Student: A phenylalanine sits on a loop of our target, the large polyvalent protein-associated domain-containing protein from Bacillota. The target sequence is: MNENAKTKLVLEYTGMDDFSCPVYKDQFGKLWKDIDLGKEPEPNLYSLSFNHIDGEPSHPIQQEYTFHPAPYQRSSYEFEYRMLSKLQSDCEYYLGYGNRSPSILCNHSVQNHIARMKELWNGFPTDQKPEWLTWEQLLQYEKVMTETGIPVKNCSD

The starting design is a 66-residue minibinder: MSREEEFYEALSRYVGERFQIELPPPESSEDAIRRAEEILELLEREFAGSNSYMARIIRRYLEEYR

Predicted structure:
Amino acid sequence: MNENAKTKLVLEYTGMDDFSCPVYKDQFGKLWKDIDLGKEPEPNLYSLSFNHIDGEPSHPIQQEYTFHPAPYQRSSYEFEYRMLSKLQSDCEYYLGYGNRSPSILCNHSVQNHIARMKELWNGFPTDQKPEWLTWEQLLQYEKVMTETGIPVKNCSD
Amino acid sequence: MSREEEFYEALSRYVGERFQIELPPPESSEDAIRRAEEILELLEREFAGSNSYMARIIRRYLEEYR
Repeated sequence: MNENAKTKLVLEYTGMDDFSCPVYKDQFGKLWKDIDLGKEPEPNLYSLSFNHIDGEPSHPIQQEYTFHPAPYQRSSYEFEYRMLSKLQSDCEYYLGYGNRSPSILCNHSVQNHIARMKELWNGFPTDQKPEWLTWEQLLQYEKVMTETGIPVKNCSD
Repeated sequence: MSREEEFYEALSRYVGERFQIELPPPESSEDAIRRAEEILELLEREFAGSNSYMARIIRRYLEEYR
């Protein structure tokens, strides 16, 4: 299909692919993927193999474009959620296969690692607190990671 | 399943389909990230002379975990 390079595209956000890339559809039914995952002020748009939402990026967009009604807007807290999730994962490693070696922890310290998690957790508004990590669970990590030889307690949901 | 494990499952399907191989499920969120890094290194090595936008996508996803 020969697309007119002078034709201005109108892009509608249609969702994300399995790799968290925002996907847009133009007025001709062609799909475009932001391979910078919405992390930049302007998207980095590429066409998709076979015009499928899960297709590989092929060619950079050459046409001018606008968004209708608006471009994808990344969650204000997406980074903080991912960061806190990573820190929790580090706690699990420390308590499991890491054999309580502090090497993976922030500044190689249980105290610093937990303090960082508390800082992130407290920074979320009450209605944005992560459902997958409660304050009580965070305090349990602190307790177990500070104490030697005490088994991790199962928390009641 | 964690977000990291979900990401790896999608990556595993992509790699499995493209290279006709089967990858094991991750053992943990940390294992998922470690395996995703290994796949990124493989993709960067195998497609260094071609345009591997998937490697860029994976790298952008993983950068805040480092």

What surrounds that phenylalanine?

Tutor: The structures and binding effects here all come from computation, not measurement. The ring is target Phe19, and the binder meets it with Phe7, Ala10 and Leu11 from helix 1 and Met54 and Ile57 from helix 3. This design is our first reference, and each step mutates the best binder so far.

Student: The first step is Y14K with Y65W. In helix 1, Tyr14 packs against target Glu56 and hydrogen-bonds to it, while Tyr65 in helix 3 grazes target Arg82. What happens?

Tutor: Computed binding goes down. The binder shifts, Lys14 lies against target Phe19, and Trp65 finds no lasting partner. Despite new contacts elsewhere, binder Glu64 loses its salt bridge to target Arg74. Lysine's charge apparently cannot replace the ring beside target Glu56, though either mutation could be responsible.

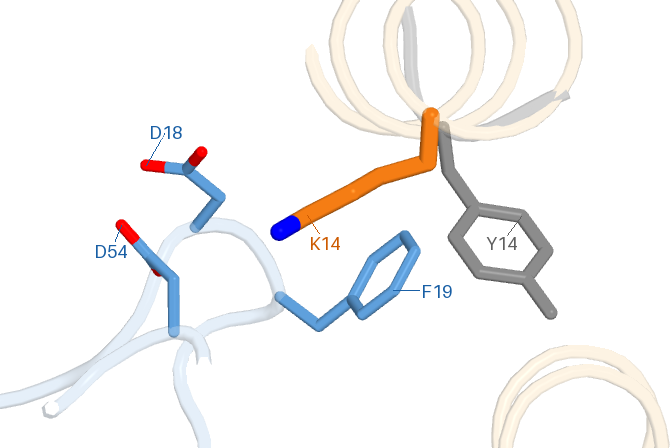
Y14K near target Asp18, Phe19 and Asp54, with the old side chain gray, the new one orange and target residues blue. The close-ups each come from a single predicted structure, whose polar contacts are dashed; the text goes by what most predictions agree on, which may be fewer bonds.

Student: What about Y53V and M54D in helix 3? Tyr53 rests on target Tyr46 and Pro57, and Met54 on target Phe19.

Tutor: Predicted affinity is far lower, and no reliable binding arrangement emerges. Valine shortens one packing side chain, while aspartate brings a charge to a hydrophobic ring. Either could be costly.

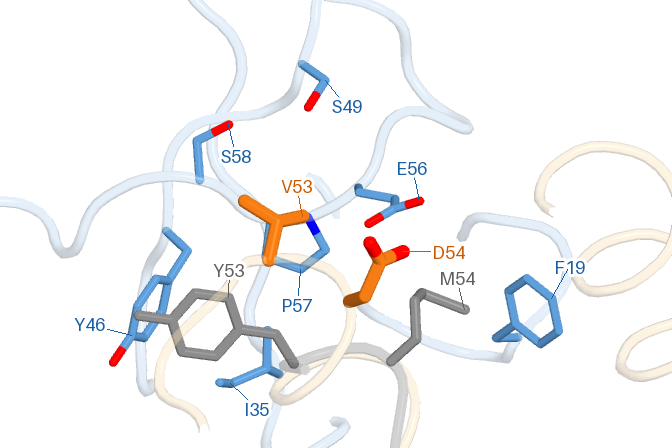
Y53V and M54D with target Phe19, Tyr46 and Pro57.

Student: Next, Y14L replaces the tyrosine on target Glu56, and E30V changes a helix 2 glutamate with no regular target contact.

Tutor: The pair underperforms badly in silico, leaving the binder's placement uncertain. Leucine has neither an aromatic face nor a hydrogen-bond donor for target Glu56, which may matter. Valine could also weaken helix 2.

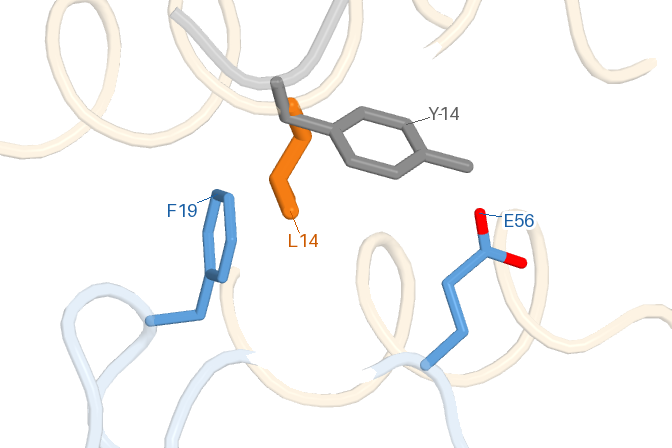
Y14L with target Phe19 and Glu56.

Student: And Y53W, R56Y and L62F, all in helix 3? Tyr53 lies on target Tyr46 and Pro57, Arg56 touches target Ile35 and salt-bridges target Asp36, and Leu62 has no stable partner.

Tutor: It ranks about the same, so the reference stays. Trp53 adds target Ile35 to its contacts, Tyr56 keeps Ile35 and hydrogen-bonds to Asp36, and Phe62 stays out of contact. Three binder residues gain packing on target Phe19 while two lose it, so the changes may cancel.

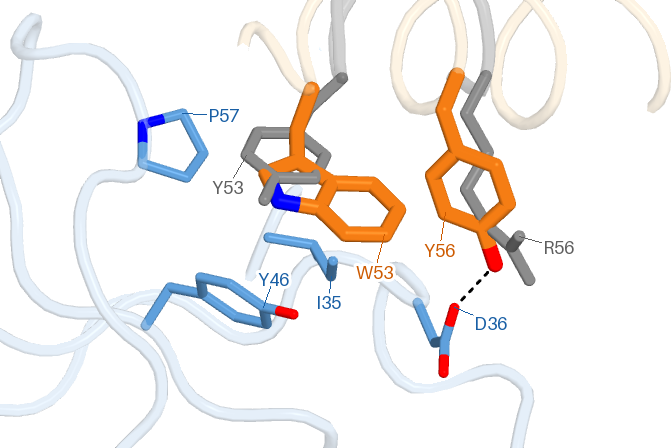
Y53W and R56Y with target Ile35, Asp36, Tyr46 and Pro57.

Student: How about R18K and R56H? Arg18 in helix 1 forms a salt bridge with target Glu56, and Arg56 sits on target Ile35 and Asp36.

Tutor: Predicted affinity increases, and both mutations enter the reference. Lys18 only brushes target Glu56, but His56 packs on target Ile35 and hydrogen-bonds to both its backbone and Asp36. Binder Glu63 also gains a salt bridge to target Lys39. The compact, polar ring may fit this loop well, although its effect is not isolated.

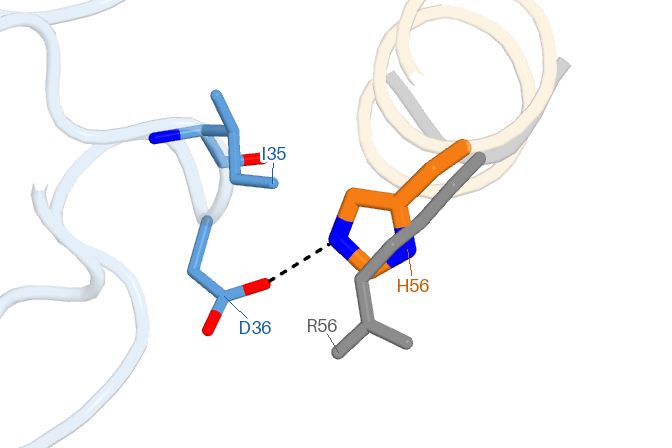
R56H with target Ile35 and Asp36.

Student: Then come Y14Q, Y53F and Y65V. In this reference, Tyr14 packs on target Glu56, Tyr53 on target Tyr46 and Pro57, and Tyr65 on target Phe79.

Tutor: Computed binding goes down sharply. Phe53 keeps its partners and adds target Ile35, but Gln14 turns to target Phe19 and Val65 loses touch. Binder Met54 also leaves Phe19. With every replacement for Tyr14 so far lacking a ring, I suspect that position most.

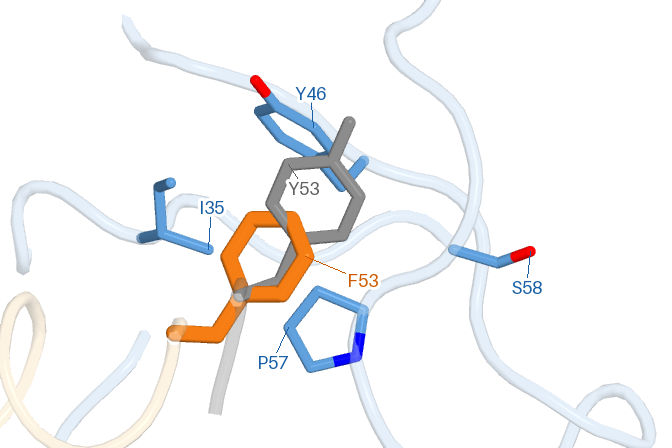
Y53F with target Ile35, Tyr46 and Pro57.

Student: What of K18R, R60K and E64I? Lys18 skims target Glu56. In helix 3, Arg60 salt-bridges target Asp36 and Glu40, hydrogen-bonds to the Lys39 backbone and packs on Leu37. Glu64 pairs with target Lys39, Arg74 and Arg82.

Tutor: This variant ranks far worse. Arg18 has no persistent contact. Lys60 keeps the bridge to target Glu40 but loses the one to Asp36 and the backbone bond, and Ile64 offers only packing. Lysine probably cannot serve as many partners as arginine's broad tip, and isoleucine cannot balance positive charges.

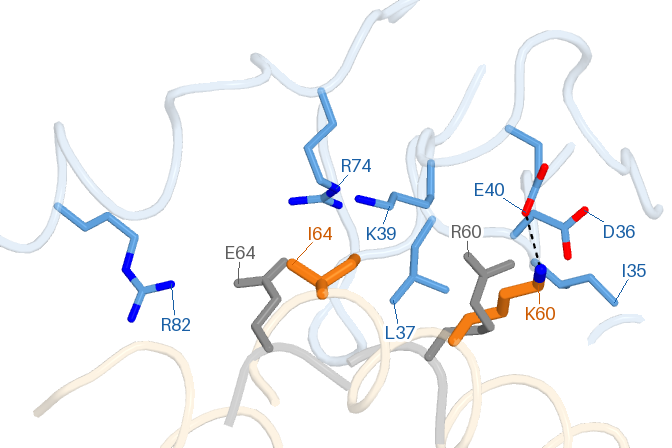
R60K and E64I with target Asp36, Lys39, Glu40 and Arg74.

Student: Now R3E and E63W. Arg3 in helix 1 lies against target Arg82, a like charge, and Glu63 in helix 3 pairs with target Lys39.

Tutor: Predicted affinity decreases. Glu3 does form a salt bridge with target Arg82, but Trp63 makes no lasting contact, and binder Arg60 stops packing on target Asp36. The new charge pair may not repay those losses.

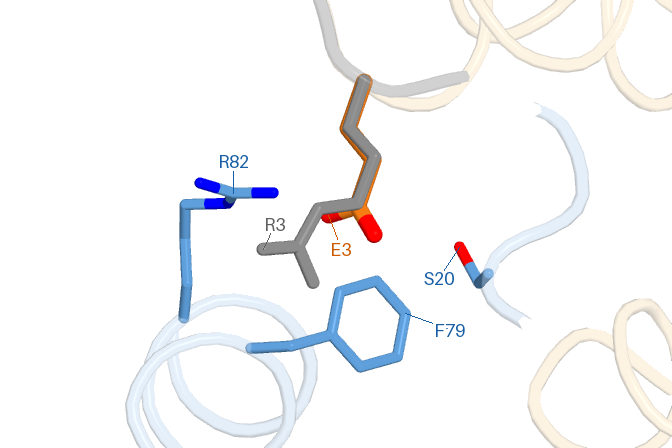
R3E with target Phe79 and Arg82.

Student: F7V and M54R each replace a residue touching target Phe19. How do they fare?

Tutor: Predicted affinity is much lower, with no dependable model of the complex. Valine is smaller than phenylalanine and arginine is charged, so both plausibly spoil the hydrophobic pocket around that ring.

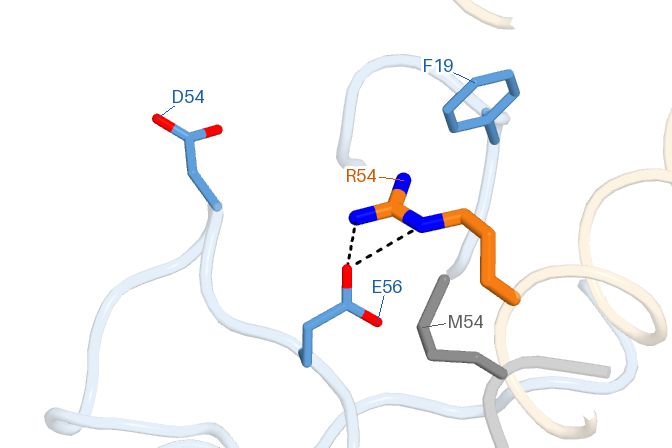
M54R with target Phe19, Asp54 and Glu56.

Student: And A10M with Y61F? Ala10 touches target Asp18 and Phe19, and Tyr61 in helix 3 rests on target Leu37.

Tutor: They underperform in silico. Both new side chains keep those partners, but binder Arg13 loses its salt bridge to target Asp18, and binder Tyr65 leaves target Phe79. Methionine's length might disturb its neighbours, or the missing hydroxyl might matter.

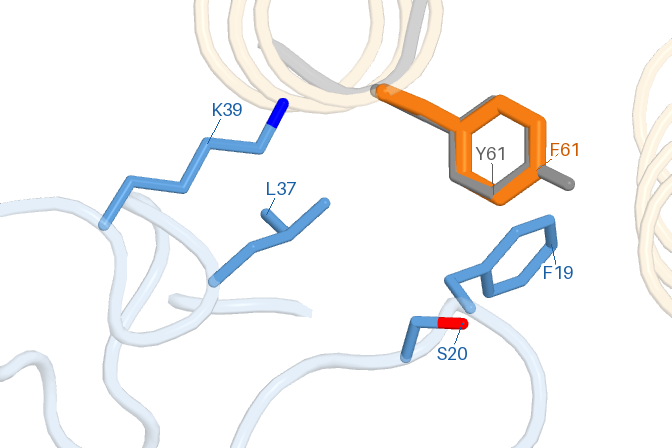
Y61F with target Phe19, Ser20 and Leu37.

Student: Next are E4R, H56R and R60Y. Glu4 in helix 1 has no regular partner, His56 holds target Ile35 and Asp36, and Arg60 engages the target loop from Asp36 to Glu40.

Tutor: Computed binding goes down steeply, and the binder cannot be placed with confidence. The starting design accommodated Arg56, so R60Y is the likelier cause, as tyrosine cannot form salt bridges with the loop's acids.

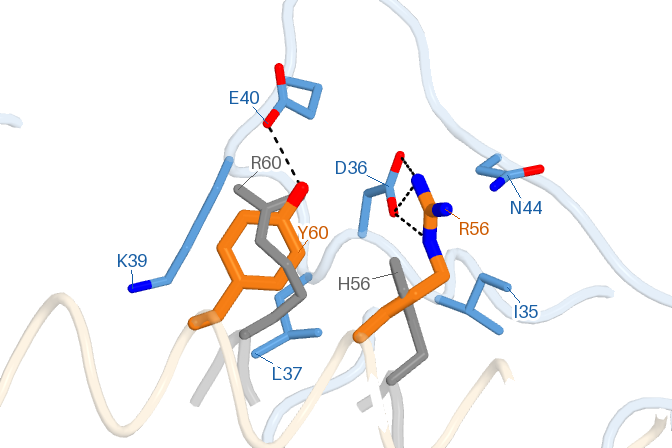
R60Y and H56R with target Ile35, Asp36, Lys39 and Glu40.

Student: What about F7Y, E30K and E63K? Phe7 sits on target Phe19, Glu30 is out of contact, and Glu63 pairs with target Lys39.

Tutor: The result ranks far worse and yields no trustworthy arrangement. Lys63 would face a like charge, and Tyr7 may push a hydroxyl into hydrophobic packing. Their effects cannot be separated from that of E30K.

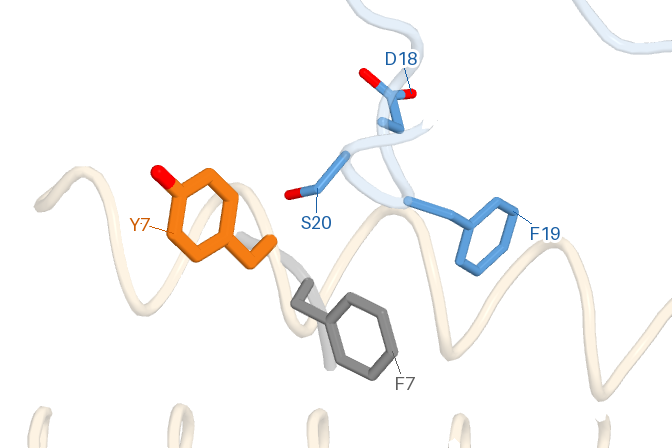
F7Y with target Asp18, Phe19 and Ser20.

Student: R60L and E63F replace the arginine bridging target Asp36 and Glu40 and the glutamate bridging target Lys39. What follows?

Tutor: A large decrease in predicted affinity, again without a convincing complex. Hydrophobic side chains can make none of those salt bridges, and this loop seems to need charged partners.

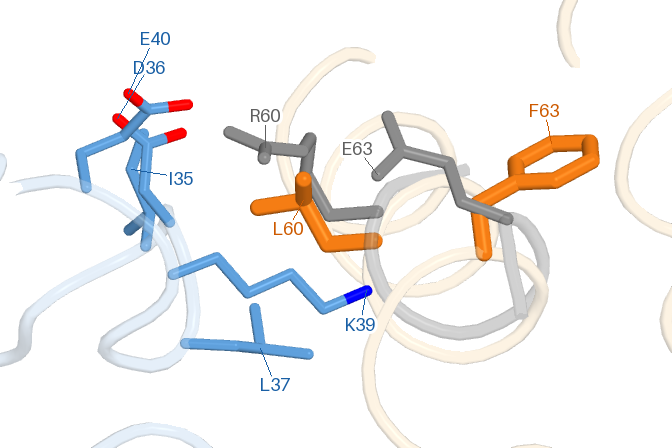
R60L and E63F with target Asp36, Lys39 and Glu40.

Student: Then Y14W, F47K and Y61K. Tyr14 packs on target Glu56, Phe47 is in a binder loop with no stable target contact, and Tyr61 lies on target Leu37.

Tutor: This combination outperforms the reference in silico and replaces it. Trp14 packs on target Glu56 and hydrogen-bonds to it, and binder Lys18 and Ser50 gain contacts there too. Lys61 keeps target Leu37 and hydrogen-bonds to target Ser20, despite a like charge nearby at Arg74. Lys47 stays out of contact, and binder His56 loses its backbone bond. Tryptophan may succeed by offering both a ring and a donor, though all three mutations share the result.

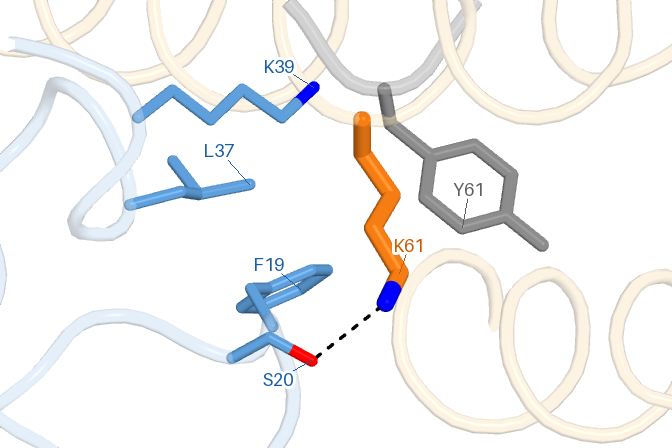
Y61K with target Ser20, Leu37 and Lys39.

Student: How do M1P, S52A and Y53E do? Met1 just reaches target Met83, Ser52 early in helix 3 has no regular partner, and Tyr53 covers target Tyr46, Pro57 and Ser58.

Tutor: Predicted affinity is far lower. The binder sits differently, and none of the new residues holds a target contact. Losing the ring could matter, but so could losing a serine that may stabilize the start of the helix.

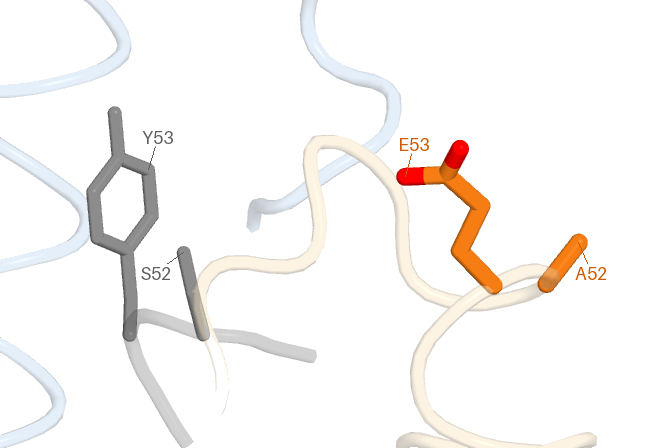
Y53E and S52A on the binder.

Student: And E4P with A10P, both in helix 1? Glu4 has no lasting contact, and Ala10 touches target Phe19.

Tutor: Computed binding is about unchanged, and the reference stays. Pro4 remains out of contact, while Pro10 packs on target Asp18 and Phe19. A few contacts with target Glu56 and Phe79 disappear. Proline's compactness may suit position 10, though it usually strains a helix.

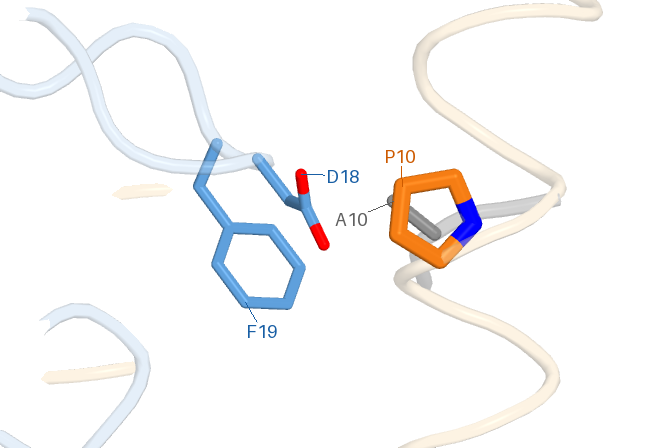
A10P with target Asp18 and Phe19.

Student: What about R3K and E64R? Arg3 now packs on target Phe79, and Glu64 salt-bridges target Lys39 and Arg74.

Tutor: They rank far worse. Lys3 keeps target Phe79, whereas Arg64 has no persistent partner. That points to the charge reversal, which puts a positive side chain beside two others.

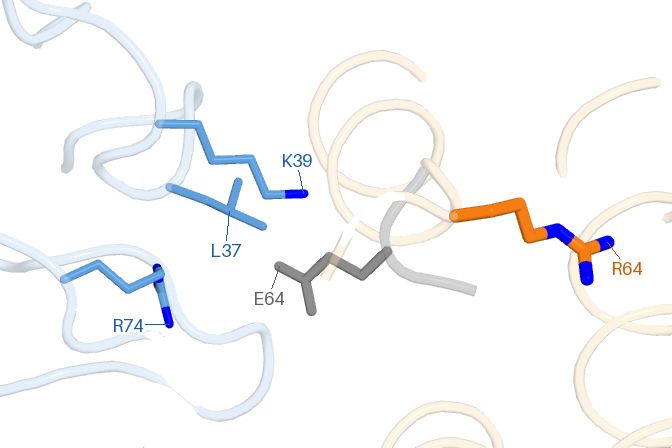
E64R with target Leu37, Lys39 and Arg74.

Student: Now M1P, E22D and Y53E. Met1 grazes target Met83, Glu22 is in a binder loop and out of contact, and Tyr53 covers target Tyr46, Pro57 and Ser58.

Tutor: Predicted affinity holds about level, so nothing is carried forward. Pro1 still grazes target Met83, Asp22 has no partner, and Glu53 packs on target Tyr46 and Pro57. Position 53 can therefore do without a ring. The earlier drop with M1P and Y53E may owe something to S52A, unless E22D compensates here. The contacts do not settle it.

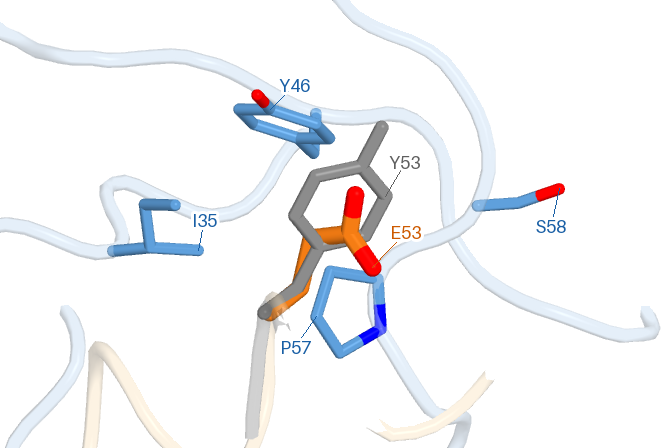
Y53E with target Tyr46, Pro57 and Ser58.

Student: Which design is best overall?

Tutor: The one carrying Y14W, R18K, F47K, R56H and Y61K, whose interface is confidently modelled and whose predicted affinity is far higher than at the start: MSREEEFYEALSRWVGEKFQIELPPPESSEDAIRRAEEILELLEREKAGSNSYMAHIIRRKLEEYR

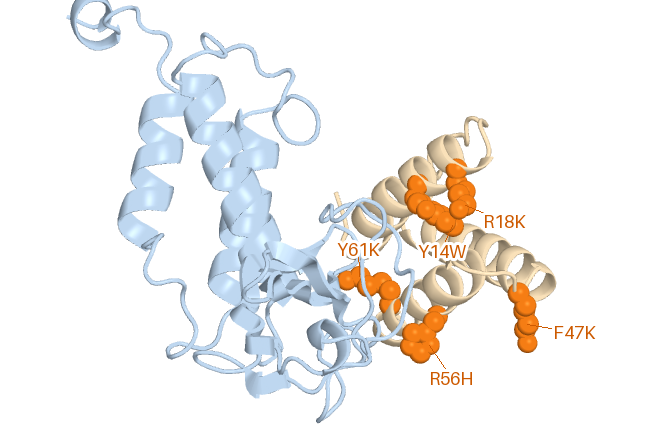
The whole final complex, with the target pale blue, the binder pale orange and side chains that differ from the start as orange spheres.

Student: So what does this target want from a binder?

Tutor: The predictions favor a hydrophobic pocket for target Phe19, built from binder Phe7, Leu11, Met54, Ile57 and a compact residue at 10. Target Glu56 appears to suit an aromatic hydrogen-bond donor at binder position 14. Binder His56 against target Ile35 and Asp36, and binder Lys61 against target Ser20 and Leu37, combine packing with hydrogen bonding, while position 53 seems more forgiving.

They also favor matched charges: binder Arg60 for target Asp36 and Glu40, Glu63 for target Lys39, and Glu64 for target Lys39 and Arg74. Since mutations always come in groups, each preference is an inference. Still, the predictions argue against shrinking or adding polarity at binder position 7, charging 54, dropping the ring at 14, replacing Arg60, or making 63 and 64 hydrophobic or positive.